User: What chemical problem does the S-protein homolog from Linum pose for an antibody Fv?
Target: MVIHKKLQFAAVLLATVVAALATNQPDNLPNELTVHVISNLRDKILIVHCQSESFDLGARVLEIGRGFSWGFRRKFNTHFRCDLAVEDKRLTVDAFVNGGTYRKYIYVRDSGVYGEDLIAVWRQI
Starting heavy and light chains: VH: EVQLVESGGGLVQPGGSLRLSCAASGFTFTSGDMHWVRQAPGKGLEWVASINPRFGWTSYADSVKGRFTISADTSKNTAYLQMNSLRAEDTAVYYCARETPVNEEVRGSTGRLGYWGQGTLVTVSS VL: DIQMTQSPSSLSASVGDRVTITCRASQSINNYVAWYQQKPGKAPKLLIYSVSSLQSGVPSRFSGSRSGTDFTLTISSLQPEDFATYYCQQFNNPYNTITFGQGTKVEIK

Predicted starting complex, target first:
């Protein structure tokens, strides 16, 4: 009786995991990490340029509420860095450093740049 | 096999509304951008809108901005085009299209429309 | 807003001819340029992406090139199945928008 219930529970969990995995196949990268850069700037345009040593994602132009997202598979030397520009202000933040930083969400606000917490305040160039 | 099937076309009066659907199969729906491209009778191709179904980012041609809304339902593997305030110049065959990925290590928007549906005709006429 | 002006609008050619179609961008753009073939009553088919890269399954008689703001599709030896309309397409990566040229109809002479 108890063994039968455990087998039923395990079967339900397996079916749930298989269904979840199926939503990421077949066009997704294996073990994909994602980054999102989101503009919460009022009345200002954000220019975002994210790149790694081997891949340049290109400069993007974002209005308020707009975002830019990408996925990648980690390699030994993977390092994604984003250059952010608002009017005459600039910041550079790491989106991913292998063995270190991973910022799935980067929010760009009038007061500064945020992940879970404040990453940096704006600096005038 | 990648398949894209458009539906929802038909005859509608100017000022009316219509919703197109694009049912997708044979690929992970959330892995790339979906597009709508239209072609007026005897005319060329005109890009209308795009959506990233995974992240929800959208883009629109100036000719439809404010009138058309692209959306996606990932539970149904379907993209939609809601068309409001329709005009005679919106008369066209509407294709849905899907981007092809070009990089196995990094994914982003490519604008490379490798897969197309058969199209659905929208006629806006008095 | 980037315009892609395609020329000629139509041309007549015979099997075996070398055919060249040009698409001019209204300003300097990156290499996100593609070419499509469309036959009557059918959806477009991607031929070339990133200026000069052949899509899988596309015959090697198709090639693409760039000189400044001019992008060119060449068919080195026209075949009967190549009579179609051809479109260039630009992807404006910064704004995530797409623009097509007006099309070039290739007809039997």
């Amino acid at each position: 009786m108890v063994i039968h219930k455990k087998l039923q529970f395990a079967a339900v969990l397996l079916a749930t995991v298989v269904a979840a995995l199926a939503t990421n196949q077949p066009d997704n990268l294996p073990n994909e990490l994602t980054v999102h850069v989101i503009s919460n700037l009022r009345d200002k345009i954000l220019i975002v340029h994210c790149q790694s040593e081997s891949f340049d994602l290109g400069a993007r132009v974002l209005e308020i509420g707009r975002g830019f997202s990408w996925g990648f598979r980690r390699k030994f030397n993977t390092h994604f860095r984003c250059d952010l520009a608002v009017e005459d202000k600039r910041l550079t933040v790491d989106a991913f450093v292998n063995g270190g930083t991973y910022r799935k969400y980067i929010y760009v606000r009038d007061s500064g740049v945020y992940g879970e917490d404040l990453i940096a305040v704006w600096r005038q160039i | 096999e990648v398949q894209l099937v458009e539906s929802g076309g038909g005859l509608v009066q100017p000022g009316g509304s219509l919703r197109l659907s694009c049912a997708a199969s044979g690929f992970t729906f959330t892995s790339g951008d979906m597009h709508w491209v239209r072609q007026a009778p005897g005319k060329g191709l005109e890009w209308v809108a795009s959506i990233n179904p995974r992240f929800g980012w959208t883009s629109y041609a100036d000719s439809v901005k404010g009138r058309f809304t692209i959306s996606a339902d990932t539970s149904k593997n379907t993209a939609y085009l809601q068309m409001n305030s329709l005009r005679a110049e919106d008369t066209a065959v509407y294709y849905c299209a899907r981007e092809t990925p070009v990089n196995e290590e990094v994914r982003g928007s490519t604008g490379r429309l490798g897969y197309w549906g058969q199209g659905t005709l929208v006629t806006v006429s008095s | 807003d980037i315009q892609m002006t395609q020329s000629p609008s139509s041309l007549s050619a015979s099997v075996g001819d070398r055919v060249t179609i040009t698409c001019r961008a209204s300003q300097s753009i990156n290499n996100y340029v593609a070419w499509y073939q469309q036959k009557p009553g059918k959806a477009p088919k991607l031929l070339i992406y990133s200026v000069s890269s052949l899509q899988s399954g596309v015959p090697s008689r198709f090639s693409g090139s760039r000189s400044g703001t001019d992008f060119t599709l060449t068919i080195s030896s026209l075949q009967p199945e190549d009579f179609a309309t051809y479109y260039c397409q630009q992807f404006n990566n910064p704004y995530n928008t797409i623009t097509f040229g007006q099309g070039t109809k290739v007809e039997i002479k």

Expert: The site mixes strands and loops, with hydrophobic patches among charges of both signs. A binder has to cover the patches while finding partners for nearby charges and exposed backbone. All structures and binding outcomes here are computational estimates, and none has been measured. Numbering runs sequentially along each chain, and the reference is the best design so far, initially the starting one.

User: Would heavy T58I + heavy S59L + light Y95S hurt how this binder sticks to the target?

Expert: Yes, it's predicted to hurt. In the reference, heavy T58 makes a backbone hydrogen bond to target R66, heavy S59 grazes that residue, and light Y95 rests against target V61. The variant has no reliable pose, so its contacts are unknown. Serine may be too small to cover the valine, but the three mutations can't be separated.

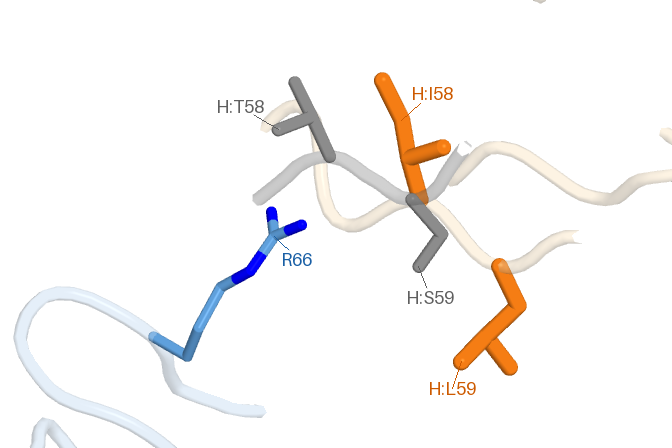
Heavy T58I + S59L near target R66, with old side chains gray, new ones orange and target residues blue. Dashes in these pictures mark polar contacts in a single prediction; the description keeps to bonds found in a majority of the models.

User: Does heavy F55A + heavy R107Q + light N30S gain or lose affinity?

Expert: It loses predicted affinity, and no convincing complex forms. Heavy F55 normally covers target T34, H36 and S69. Heavy R107 lies against target L29 and hydrogen-bonds to the backbone of target D27 and G71. Losing either the ring or the arginine could matter; light N30 has no steady contact to lose.

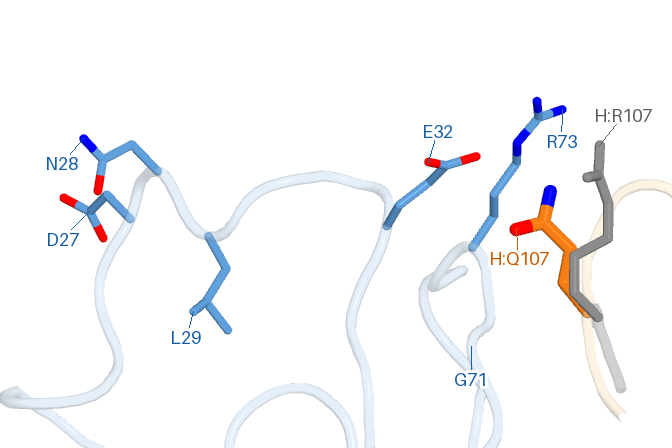
Heavy R107Q with target D27, N28, L29, E32, G71 and R73.

User: Does heavy R107G hold on more tightly?

Expert: Seemingly not; its predicted grip loosens and its placement becomes uncertain. Glycine keeps the backbone groups that pair with target G71, so the likely cost is the long, positive side chain beside target D27 and L29, perhaps along with a floppier loop.

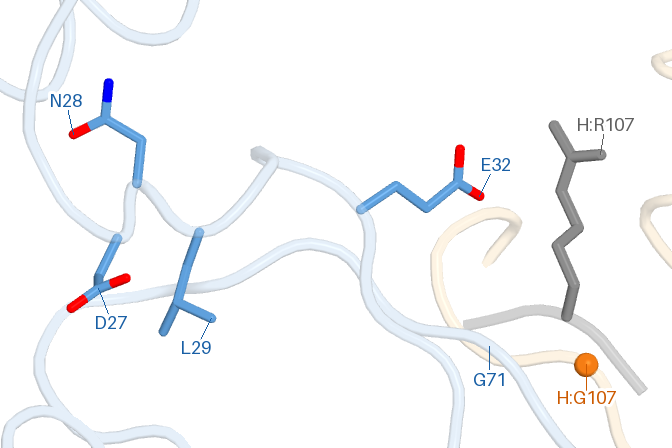
Heavy R107G with target D27, N28, L29, E32 and G71.

User: Would heavy E104R hurt binding?

Expert: Yes, it's expected to. The glutamate only brushes target L29 and R73, and the variant finds no dependable pose. A positive charge near target R73 may be unwelcome, though such faint contacts explain little.

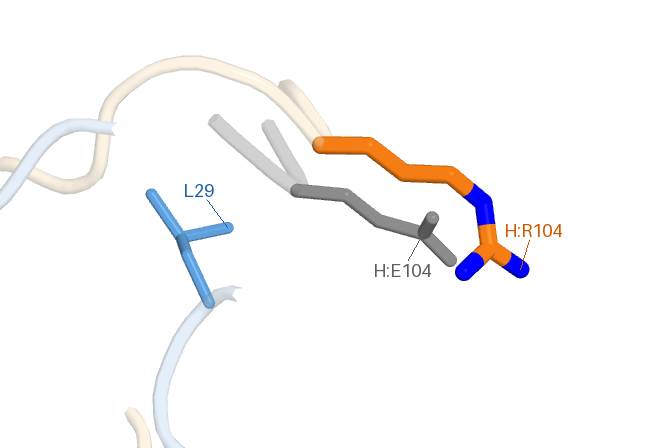
Heavy E104R beside target L29.

User: Does affinity rise or fall with heavy R54G + F55P + N103D?

Expert: Predicted affinity falls, with no clear binding arrangement. The mutations remove heavy R54's salt bridge with target E32 and the neighbouring aromatic ring, while heavy N103 only skims target F55. Glycine and proline could also reshape CDR-H2, so no single cause stands out.

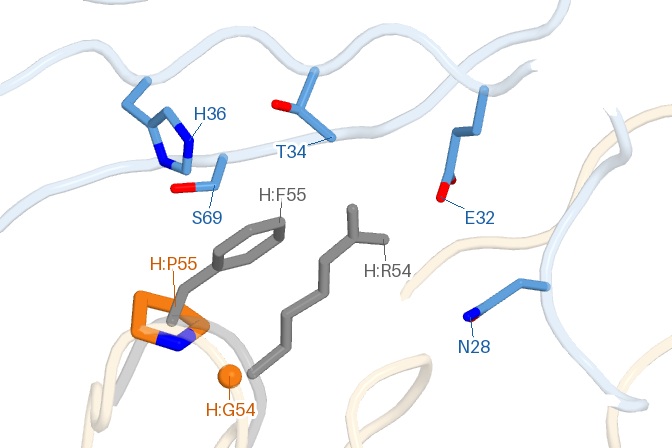
Heavy F55P + R54G laid onto the earlier pose, with target N28, E32, T34, H36 and S69.

User: Does light Y95L grip more tightly?

Expert: Seemingly not; the modelled grip weakens and the pose is unresolved. Leucine is hydrophobic, yet it doesn't stand in for tyrosine against target V61. That suggests the broad ring, or possibly its hydroxyl, matters.

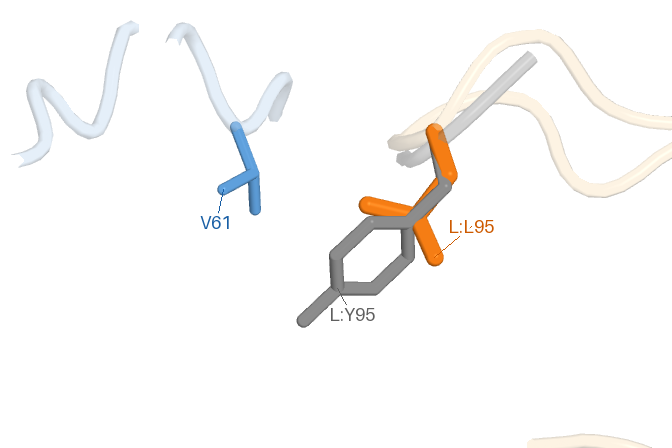
Light Y95L beside target V61.

User: Would heavy S31Y + W57L + T58E harm binding?

Expert: Yes, harm is predicted, and the variant can't be placed reliably. In the reference, heavy S31 touches target D27, and heavy W57 spans target I38, R66 and G67 while hydrogen-bonding to target S69. Leucine has neither that breadth nor the hydrogen-bond donor. Still, the changes at heavy 31 and 58 could contribute.

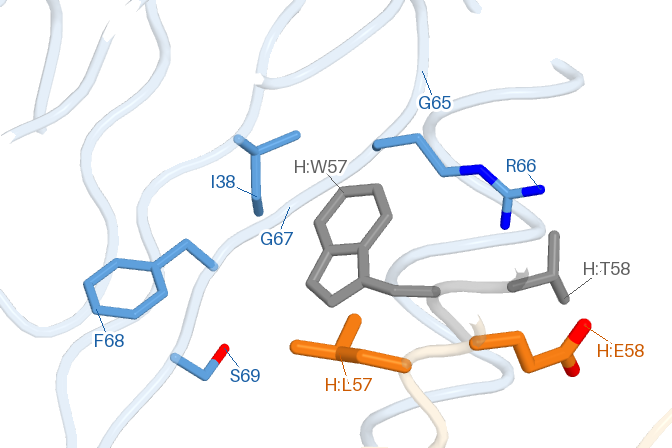
Heavy W57L + T58E with target I38 and G65 through S69.

User: Does heavy W57M + light N93D + light P94S gain or lose affinity?

Expert: It loses computed affinity, without a trustworthy pose. The tryptophan's broad surface goes again. Light N93 sits loosely along target L57 through R60, and light P94 pairs backbone to backbone with target V61. Serine could keep that bond but lacks proline's rigidity. Any of the three may be responsible.

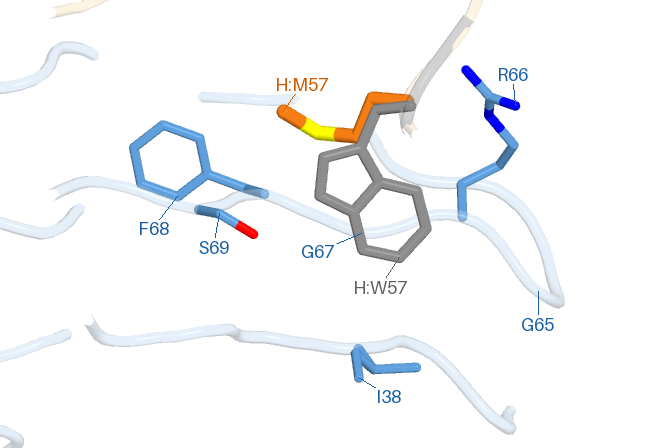
Heavy W57M laid onto the earlier pose, with target I38 and G65 through S69.

User: Does heavy F27Y + heavy F55V + light P94D hold on more tightly?

Expert: Seemingly not; a looser hold is predicted, with no settled geometry. Heavy F27 only grazes target Q25 and D27 in the reference. Valine offers less surface for target H36, and aspartate may loosen the backbone facing target V61, but neither explanation is isolated.

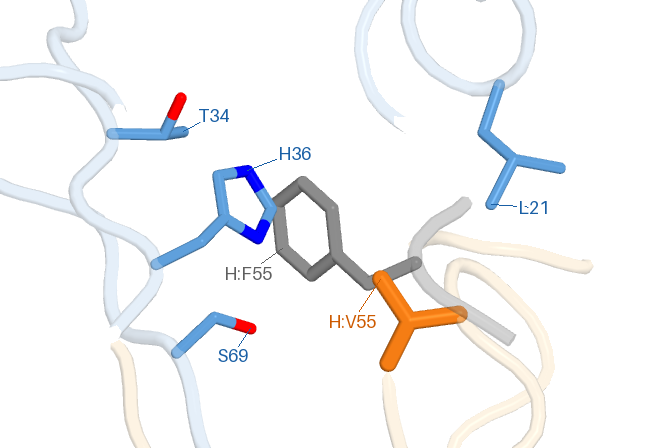
Heavy F55V with target L21, T34, H36 and S69.

User: Would light N93L hurt binding?

Expert: No, it's predicted to help a great deal. Where asparagine hardly meets the target, leucine settles against target G58 and R60. Glycine leaves the backbone accessible and arginine has a hydrocarbon stem, which plausibly suits a nonpolar partner. Heavy E105 also gains contact with target F55. This design becomes the reference.

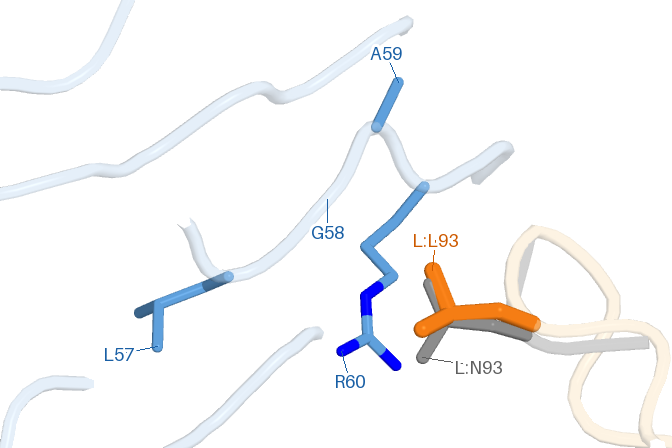
Light N93L with target L57, G58, A59 and R60.

User: Does adding heavy N52Y gain or lose affinity?

Expert: It gains a lot of predicted affinity. Asparagine has no steady contact, whereas tyrosine reaches target S69, and the pose shifts. Heavy F55 leaves target T34 and S69, and heavy F27 settles onto target D27. Heavy R54 gives up its salt bridge with target E32 to lie against target H36, near the like charge of target K104. The better fit apparently outweighs those electrostatic costs. The reference now carries both mutations.

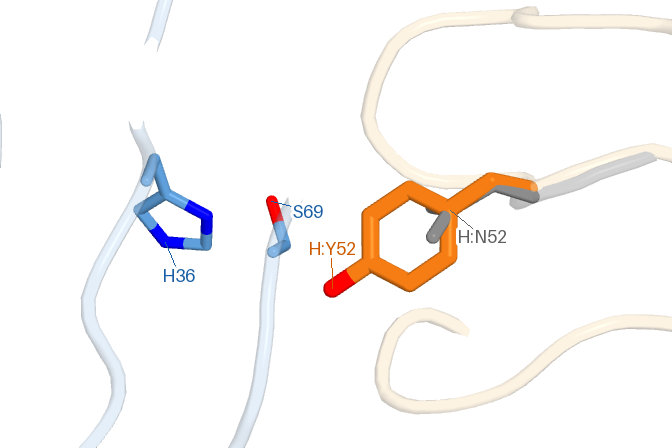
Heavy N52Y with target H36 and S69, the old binder laid onto the new pose.

User: Does heavy F27Q bind more tightly?

Expert: Seemingly not; its predicted grip loosens sharply. Phenylalanine presses against target D27, while glutamine just skims target P26 and D27. Heavy E105 also loses its packing on target R73, and light L93 on target A59. Such distant losses suggest the ring helps seat the whole binder.

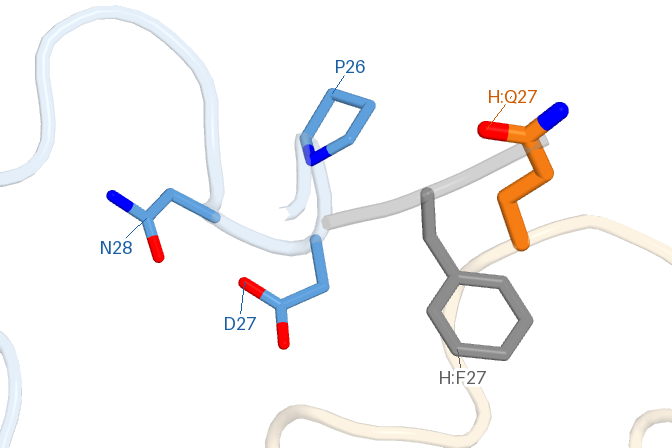
Heavy F27Q with target P26, D27 and N28.

User: Would heavy V106I + T110S + Y115S hurt binding?

Expert: Yes, it's predicted to hurt badly. The pose moves, and heavy 106 trades packing on target F55 for a glancing contact with target E53. Heavy 110 drifts from the edge of target R60 to that of R81, and heavy 115 loses its faint touch on target Q25 and D27. Heavy F27 and R98 both let go of target D27, breaking a salt bridge, and heavy F55 leaves target I38. These CDR-H3 residues may position the loop, though their shares are unknown.

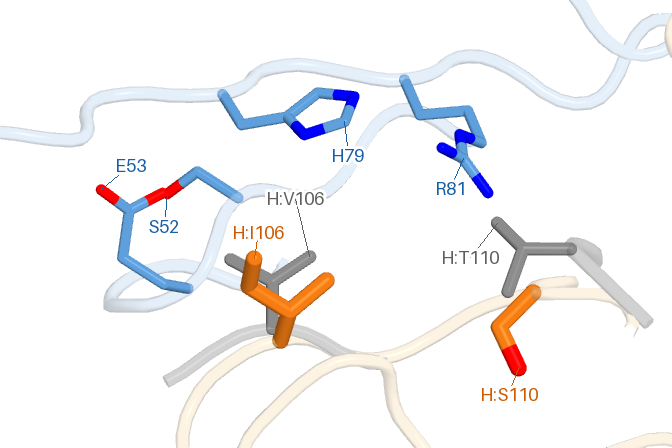
Heavy V106I + T110S with target S52, E53, H79 and R81, the old binder laid onto the new pose.

User: Does heavy S31T gain or lose affinity?

Expert: Neither; predicted affinity is about conserved. Neither serine nor threonine steadily touches the target in this pose, so the extra methyl probably has little to do. Heavy R54 loses its contact with target H36 at no evident cost. The reference stays.

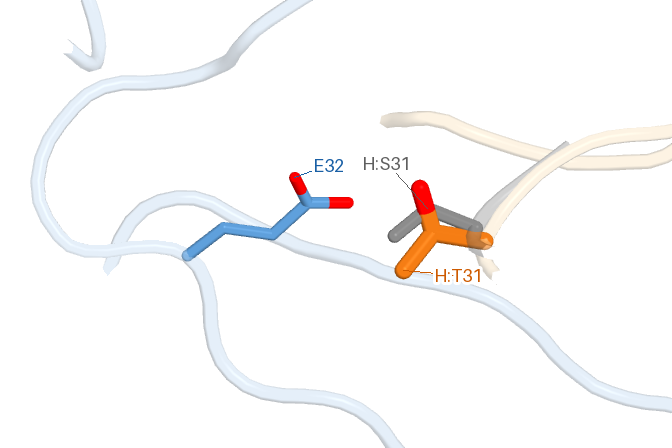
Heavy S31T with target E32.

User: Does heavy S31T + G108A + S109P hold on more tightly?

Expert: Seemingly yes; the modelled hold improves. Heavy P109 keeps serine's backbone hydrogen bond to target R60 and adds packing on target F68. Heavy A108 brushes target L57 and R60 as well as W70, and heavy T31 grazes target D27. Heavy E105's packing on target R73 becomes a salt bridge, although light Y32 loses a hydrogen bond to target D56 and light L93 slips off target A59.

Since heavy S31T alone changes little, the gain probably comes from the other two, perhaps through a stiffer loop and more nonpolar contact. All three enter the reference.

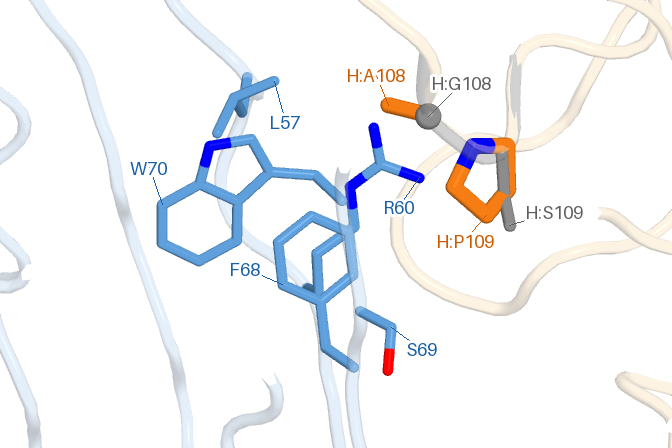
Heavy S109P + G108A with target L57, R60, F68, S69 and W70.

User: Would heavy P109A + light P94M + light Y95T hurt binding?

Expert: Yes, a large loss is predicted, and no credible pose remains. The mutations remove the proline against target F68 and both light residues that engage target V61. Losing two prolines may relax both loops, but the damage can't be apportioned.

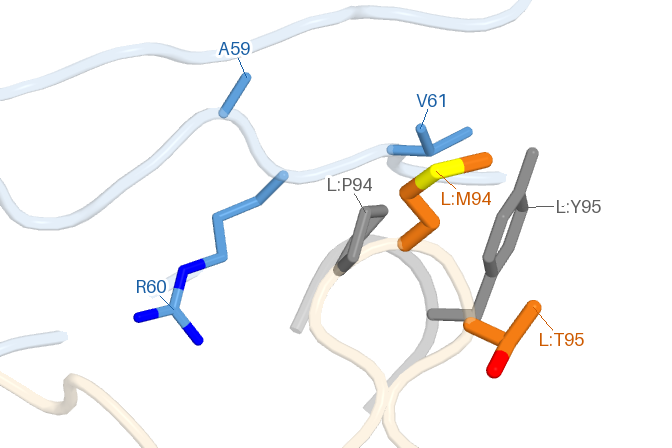
Light P94M + Y95T laid onto the earlier pose, with target A59, R60 and V61.

User: Which design is best overall, and what does this target want?

Expert: The best carries light N93L + heavy N52Y + heavy S31T + heavy G108A + heavy S109P. It is predicted to bind far better than the start, with a confidently modelled interface.
Final sequences: VH: EVQLVESGGGLVQPGGSLRLSCAASGFTFTTGDMHWVRQAPGKGLEWVASIYPRFGWTSYADSVKGRFTISADTSKNTAYLQMNSLRAEDTAVYYCARETPVNEEVRAPTGRLGYWGQGTLVTVSS VL: DIQMTQSPSSLSASVGDRVTITCRASQSINNYVAWYQQKPGKAPKLLIYSVSSLQSGVPSRFSGSRSGTDFTLTISSLQPEDFATYYCQQFNLPYNTITFGQGTKVEIK

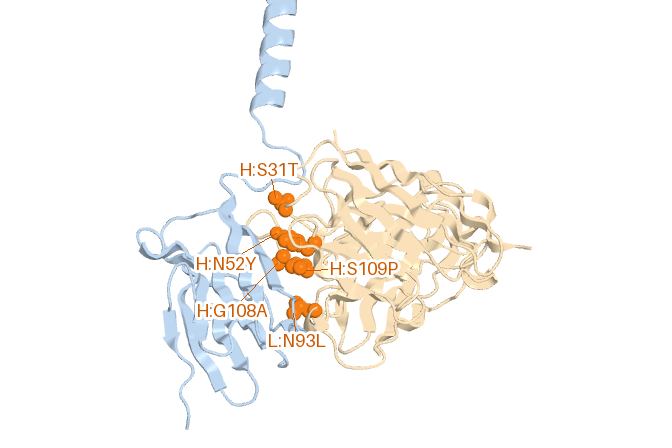
The final complex, with the target pale blue, the binder pale orange and side chains that differ from the start as orange spheres.

The predictions favor added packing where small polar residues contribute little: leucine at light 93 against target G58 and R60, and tyrosine at heavy 52 against target S69. Single mutations also support keeping aromatic rings at heavy 27 and light 95, glutamate at heavy 104, and arginine at heavy 107, which finally forms salt bridges with target D27 and E32.

With less direct evidence, they favor aromatic heavy F55 and W57 over target H36, I38 and R66 through F68, compact heavy V106 on target F55, and heavy A108 with P109 near target F68. Heavy R98 pairs with target D27, and heavy E105 with target R73 and K75. Backbone hydrogen bonds from heavy 58, 105, 107 and 109 and light P94 complete the interface.

They argue against replacing the contacting rings with smaller side chains, removing the charge at heavy 107, reversing it at heavy 104, or exchanging the prolines at light 94 and heavy 109, although those prolines are only replaced alongside other mutations.